The starting design is a 79-residue minibinder, and its target is a phosphoribosyltransferase domain-containing protein from the Parcubacteria group. All structures and binding outcomes here are computed predictions, not measurements.

Target sequence: MNEIVHTPNGTVEIYSWKEFQSDMYEKMLPALESIHAIQPFTSVWGPPRGGLFAAGIISYWFDIALYIHPKTNEESMLVVDDIADTGKTLSRFLPLEKRRYTIATLFYHRQSSVVPTIWLREKTTDWIKFPWERKMTPD

Starting design: SDPMKELFKKILIRLVKSSDGSKAAYDAIKTLMKSFIIFAEDNGLSSEEVEEVFTADPELEAYYKAIKRDDPDFSIDFN

Backbone model:
């Protein structure tokens, strides 16, 4: 259960390290196992910070390569991030001619220009404070 | 043993092993170390426990020493 904090600038949903671990092991990994069994991932990449933590867990679980940079034209590379909010970061994985990347996120904001293949939670209008962030909101 | 501490250690080691020695690899490792420091502060880990994680592997330790030397803002306050 996520803690909600009320601030002068609105409400903030606190996403803890405990919730991250639970979401990854109880929801994300089982969902990815179904895909991996049929079309195995050979690698995983996620943008820092949250994408990198999720990618690390996935890399260990499936014993697949953890990439620091995304690879062009590697169809079996899993892309993972903490949130699909605007879709800007993830849009470069929507190639003009092929849609080969599996994209997984913890959160999905319906206004995002990128629809992930897998998303665990829907973002509302509340700001999400991830556990790898010091500030309640970005600068 | 804290499960998140062990998870951080495993991720850091795997990231280092996949490293090509580039600036991007250095920056990614530094970013993850900074995130672990936030975790440690939030959860009351000691400076000894943080340093144990960052020195758990010789290659990881080499990155830790280089980052600590290069970045004056990279500090573990372990009073």
């Amino acid at each position: 259960m996520n803690e909600i904090v009320h601030t002068p600038n609105g409400t903030v949903e606190i996403y803890s390290w405990k919730e991250f671990q639970s979401d990854m092991y109880e929801k994300m990994l089982p969902a990815l196992e179904s895909i991996h069994a049929i079309q195995p991932f050979t690698s995983v990449w996620g943008p820092p910070r949250g994408g990198l933590f999720a990618a690390g867990i996935i890399s260990y679980w499936f014993d697949i390569a953890l990439y620091i940079h995304p690879k062009t034209n590697e169809e079996s590379m899993l892309v993972v991030d903490d949130i699909a909010d605007t879709g800007k970061t993830l849009s470069r994985f929507l190639p003009l001619e092929k849609r080969r990347y599996t994209i997984a996120t913890l959160f999905y904001h319906r206004q995002s220009s990128v629809v992930p293949t897998i998303w665990l939670r829907e973002k509302t209008t509340d700001w999400i404070k991830f556990p790898w962030e010091r500030k309640m909101t970005p600068d | 043993s804290d499960p998140m501490k062990e998870l951080f250690k495993k991720i850091l080691i795997r990231l280092v092993k996949s490293s090509d020695g580039s600036k991007a690899a250095y920056d990614a490792i530094k970013t993850l170390m900074k995130s672990f420091i936030i975790f440690a502060e939030d959860n009351g880990l000691s400076s000894e426990e943080v340093e144990e994680v960052f020195t758990a592997d010789p290659e990881l330790e080499a990155y830790y020493k280089a980052i600590k030397r290069d970045d004056p803002d990279f500090s573990i306050d372990f009073n």

The binder lays two helices against the target. On helix 1, F8 meets target W17 and F53, L15 meets target L52, L66 and I68, and R14 forms a salt bridge with target D63. On helix 2, L32 rests on target F53 and E41 pairs with target R134. Each mutant is built on the current lead, the best design so far. Residues belong to the binder unless marked as the target's.

Problem: L7 on helix 1 touches target I57, and A24 on helix 2 touches target H69. Could L7A/A24E boost affinity for the target?

Solution: Yes, predicted binding improves greatly, and this mutant becomes the current lead. A7 only grazes target Y25, while E24 lies against target H69, which gains a hydrogen bond from D20. M4 shifts from target W17 to F53, and I38 reaches target W132. More polar company may suit the histidine, but neither replacement can be credited alone.

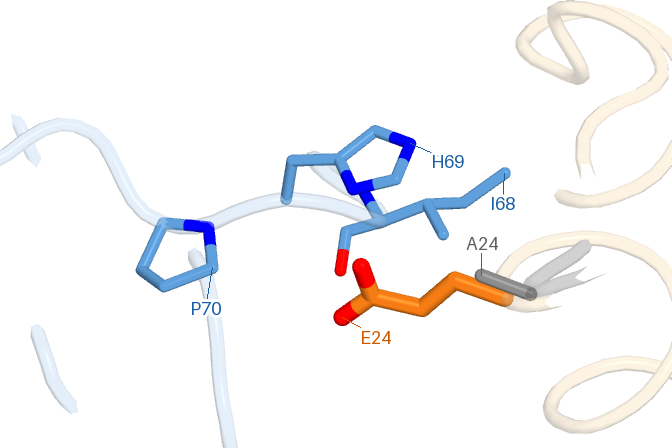
A24E near target I68, H69 and P70, with the old side chain gray, the new one orange and target residues blue. In every panel, a dashed line is a polar contact in that particular model; the text follows the consensus of the predictions, so the two can differ.

Problem: K10 on helix 1 leans on target Y60. Is K10R predicted to strengthen or weaken binding?

Solution: Neither; predicted binding stays about the same, and the current lead stands. R10 also leans on target Y60, so one long, positive side chain apparently substitutes for another.

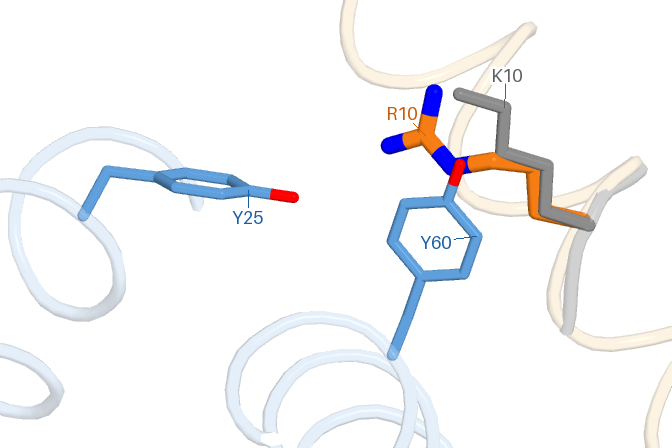
K10R near target Y25 and Y60.

Problem: On helix 1, R14 hydrogen-bonds to target S59, pairs with target D63 and touches target Y60 and L66. L15 contacts target L52, L66 and I68. Does R14W/L15I cost us anything in binding?

Solution: Yes, predicted binding falls sharply, and the mutant is dropped. It cannot be placed reliably on the target, so its contacts are unknown. Tryptophan cannot reproduce arginine's salt bridge and network of hydrogen bonds, a plausible cause, though L15I may contribute.

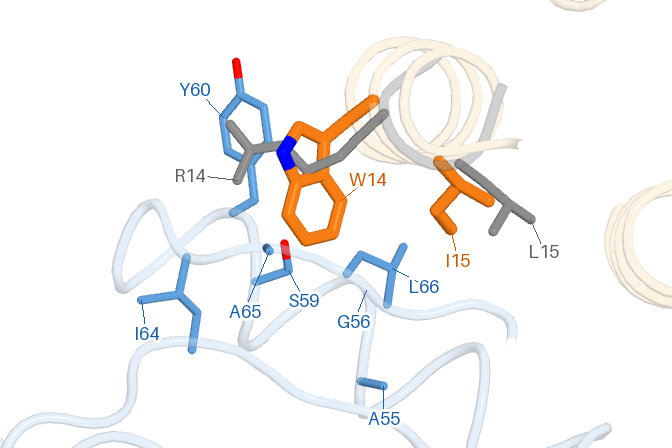
R14W/L15I laid onto the earlier design's pose, near target S59, Y60, I64 and L66.

Problem: F54 on helix 3 makes no lasting contact with the target. Is binding better after F54L, or not?

Solution: Better, yes, in the prediction, and F54L joins the current lead. L54 has no lasting target contact either, and R14 loses its packing against target S59. The contacts do not explain the gain.

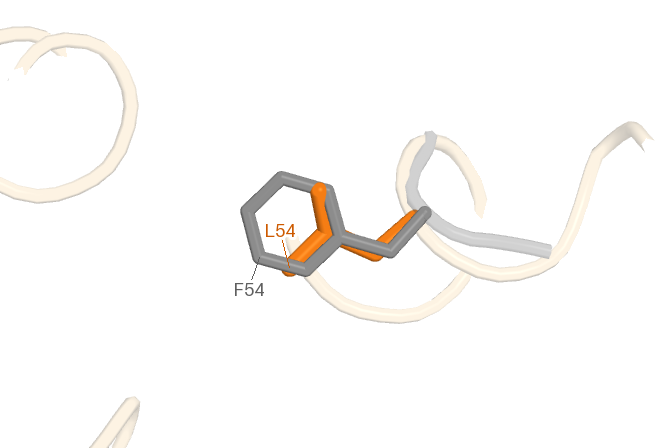
F54L, with no target residue close enough to draw.

Problem: I38 on helix 2 sits against target W132 and R134. Could I38T boost binding?

Solution: No, it is predicted to reduce binding greatly, so I38 stays. T38 hydrogen-bonds to target R134 but leaves target W132, and D20 loses its bond to target H69. The new polar contact probably cannot repay the lost hydrophobic cover on the tryptophan.

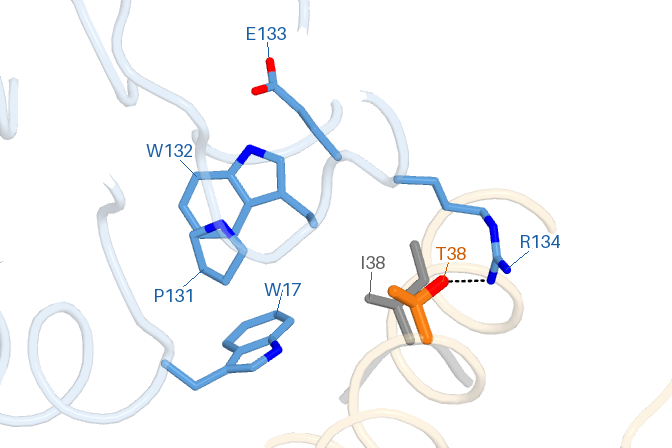
I38T near target W17, W132 and R134.

Problem: E41 on helix 2 forms a salt bridge with target R134. Is E41Y predicted to strengthen or weaken binding?

Solution: It is predicted to weaken it severely, and E41 is kept. Y41 finds no steady partner. Losing the pairing with target R134 likely outweighs a new hydrogen bond between K10 and target Y60.

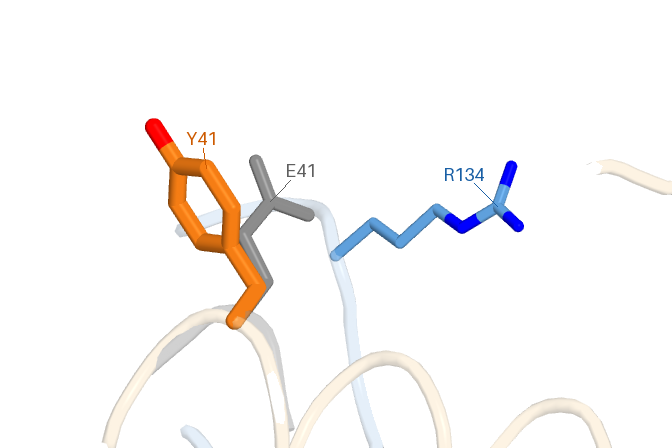
E41Y near target R134.

Problem: On helix 2, E24 touches target H69, and D42 both touches and hydrogen-bonds to target W17. Does E24R/D42S cost us any binding?

Solution: Yes, much of the modelled binding is lost, and neither replacement is kept. R24 adds a hydrogen bond to target H69, but the shorter S42 scarcely reaches target W17. The lost bond to the tryptophan, the charge reversal at position 24, or both could be responsible.

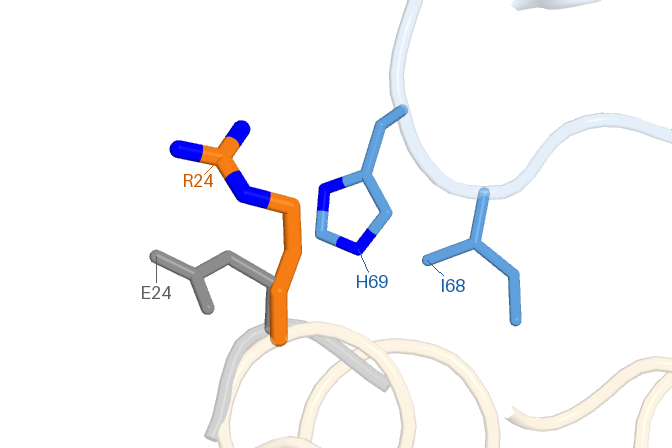
E24R near target I68 and H69.

Problem: K10 still rests on target Y60. Is binding better after K10Q, or not?

Solution: It is not. Predicted binding is far worse, and K10 stays. Q10 keeps touching target Y60, but M4 and I11 lose target F53, and R14 loses target L66. Since arginine is tolerated here and glutamine is not, positive charge may matter, although no salt bridge is seen.

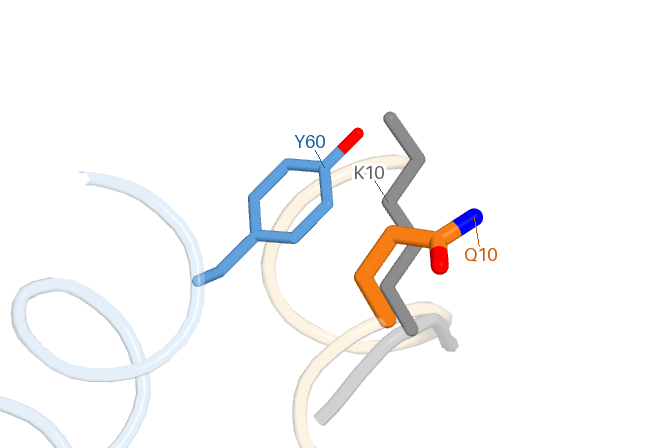
K10Q near target Y60.

Problem: On helix 2, E24 contacts target H69 and L32 contacts target F53. Could E24S/L32V raise affinity?

Solution: No, it is expected to reduce binding, and the current lead stands. S24 hydrogen-bonds to target H69, and V32 touches target L52 and F53. However, D20 loses its bond to target H69, A25 leaves target I68, and M4 leaves target F53. The smaller side chains may together seat the binder less well.

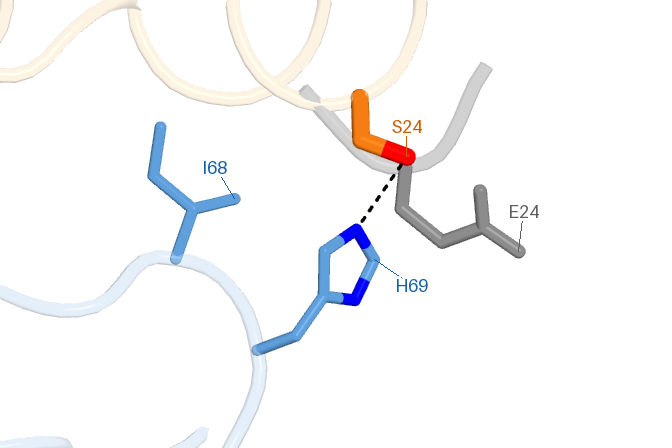
E24S near target I68 and H69.

Problem: L15 nestles among target L52, L66 and I68, while E24 meets target H69. Is L15M/E24S predicted to strengthen or weaken binding?

Solution: It is predicted to weaken it greatly and is set aside. M15 keeps the same partners, but S24 only brushes target I68 and H69, and D20 again loses its hydrogen bond. Both mutants carrying E24S fall back, which hints that glutamate is preferable, though neither tests it alone.

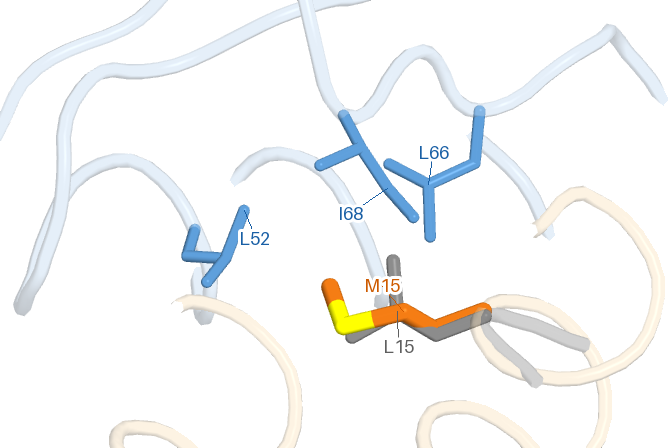
L15M near target L52, L66 and I68.

Problem: F8 on helix 1 lies against target W17 and F53. Does F8Y cost us anything?

Solution: Yes, the predicted loss of binding is large, so F8 remains. Y8 touches the same rings, but D42 loses its hold on target W17 and I11 loses target F53. The added hydroxyl probably fits this aromatic cluster poorly and unsettles its neighbours.

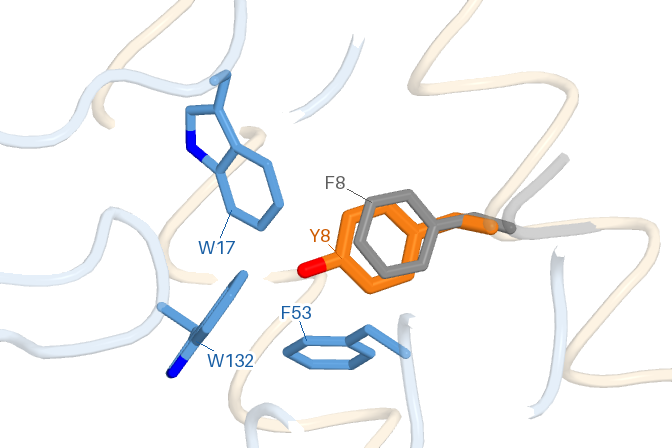
F8Y near target W17, F53 and W132.

Problem: I11 on helix 1 contacts target F53, G56 and I57, while S35 on helix 2 hardly reaches target W17 and W132. Is binding better after I11V/S35M, or not?

Solution: Yes, computed binding is better, and both replacements enter the current lead. V11 keeps the old partners and adds target Y60, and M35 spans target R49, F53 and W132. Methionine's long, flexible side chain plausibly fills space that serine leaves empty, though its share of the gain cannot be separated from valine's.

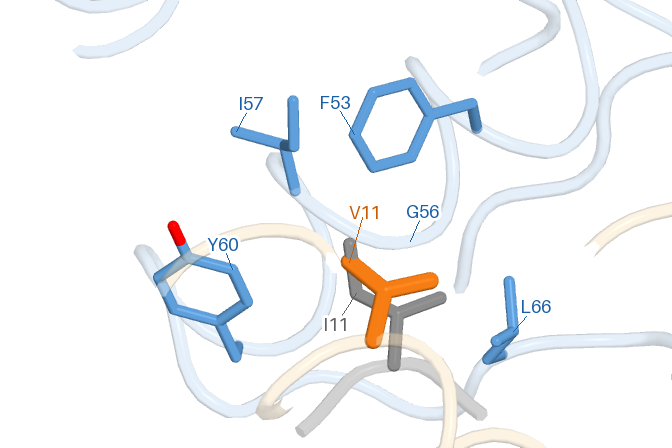
I11V near target F53, G56, I57 and Y60.

Problem: L15 touches target L52, L66 and I68, and E41 pairs with target R134. Could L15I/E41Q boost binding?

Solution: No, predicted binding stays level, and the current lead is unchanged. I15 gives up target L52, which L32 picks up, and Q41 hydrogen-bonds to target R134. A neutral partner for that arginine may therefore suffice, provided it makes the contact that tyrosine misses. The result also points to R14W as the likelier source of the loss in R14W/L15I.

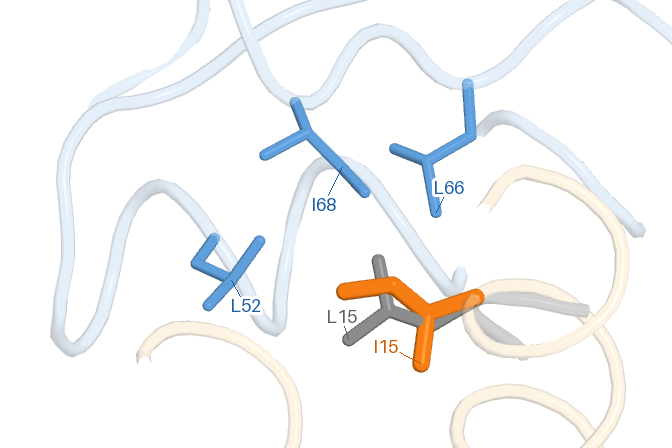
L15I near target L52, L66 and I68.

Problem: P3 on helix 1 touches target Q21, and S75, in a loop, has no steady target partner. Is P3I/S75K predicted to strengthen or weaken binding?

Solution: Neither; the prediction is about the same, and the mutant is not kept. I3 touches target Q21 and Y25, while K75 remains unengaged. The added contact may be too peripheral to matter.

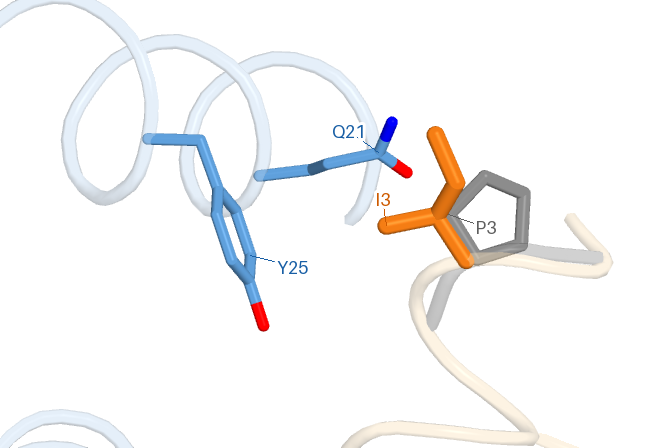
P3I near target Q21 and Y25.

Problem: S18 on helix 1 hydrogen-bonds to the backbone of target L66, and Y26 on helix 2 makes no persistent target contact. Does S18A/Y26F cost us any binding?

Solution: No cost; predicted binding holds, but without a gain the current lead stays. A18 just skims target L66 and I68, and F26 stays uninvolved. The serine's bond may be dispensable, or offset as D20 regains its bond to target H69.

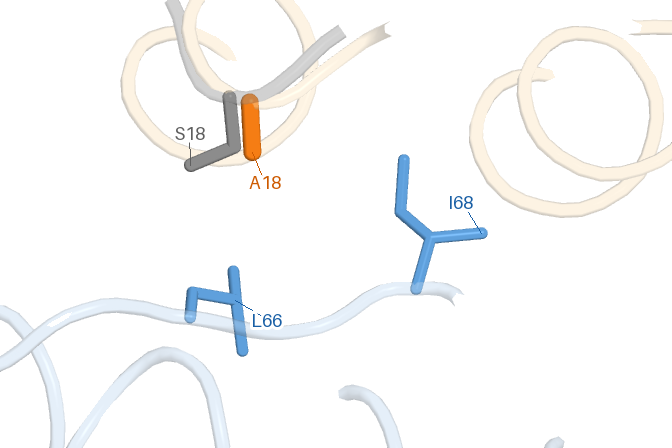
S18A near target L66 and I68.

Problem: A25 on helix 2 makes only glancing contact with target I68. Is binding better after A25V, or not?

Solution: Not better; predicted binding is essentially unchanged, and A25 stays. V25 settles against target I68 and L32 takes over target L52 from L15, but S18 loses its bond to target L66. The gains and losses may cancel.

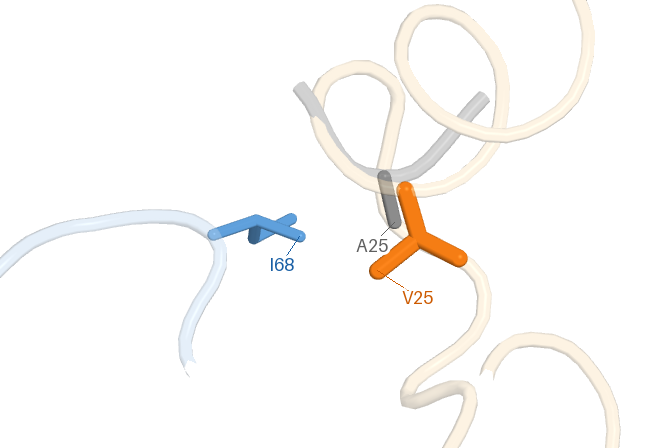
A25V near target I68.

The best design overall carries L7A/I11V/A24E/S35M/F54L. It is predicted to bind far better than the starting design, and its interface is modelled with confidence.

Final design: SDPMKEAFKKVLIRLVKSSDGSKEAYDAIKTLMKMFIIFAEDNGLSSEEVEEVLTADPELEAYYKAIKRDDPDFSIDFN

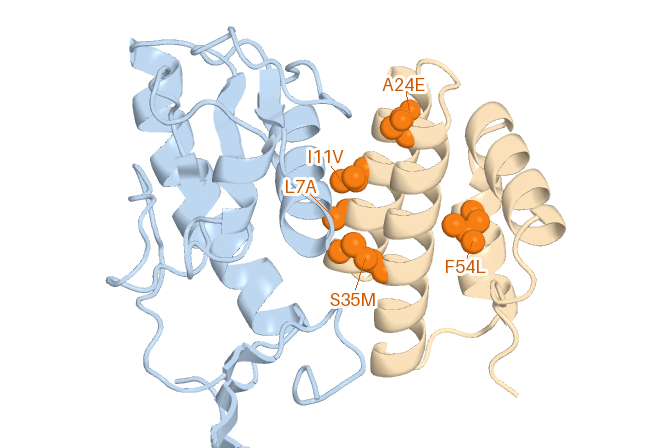
The whole final complex, with the target pale blue, the binder pale orange and side chains that differ from the start as orange spheres.

The predictions favor a binder that covers the target's aromatic and aliphatic surface with nonpolar side chains. Phenylalanine at 8 meets target W17 and F53, while valine at 11, leucine at 32 and methionine at 35 also gather around target F53. Isoleucine at 38 covers target W132, and leucine, or perhaps isoleucine, at 15 covers target L66 and I68. Alanine at 7 is favored in combination with glutamate at 24, which sits by target H69. Leucine at 54 helps without steady target contact.

Around this core, the predictions favor specific polar partners: lysine or arginine at 10 by target Y60, arginine at 14 for target S59 and D63, glutamate or possibly glutamine at 41 for target R134, and probably aspartate at 42 for target W17. They argue against putting a hydroxyl into the core through F8Y or I38T, and against K10Q and E41Y. R14W, L15M, E24R, E24S, L32V and D42S are also suspect, though each is seen only in a pair. Extra bulk at 3 or 25 brings no predicted gain, so a new contact is worth less here than keeping the core and its polar partners in place.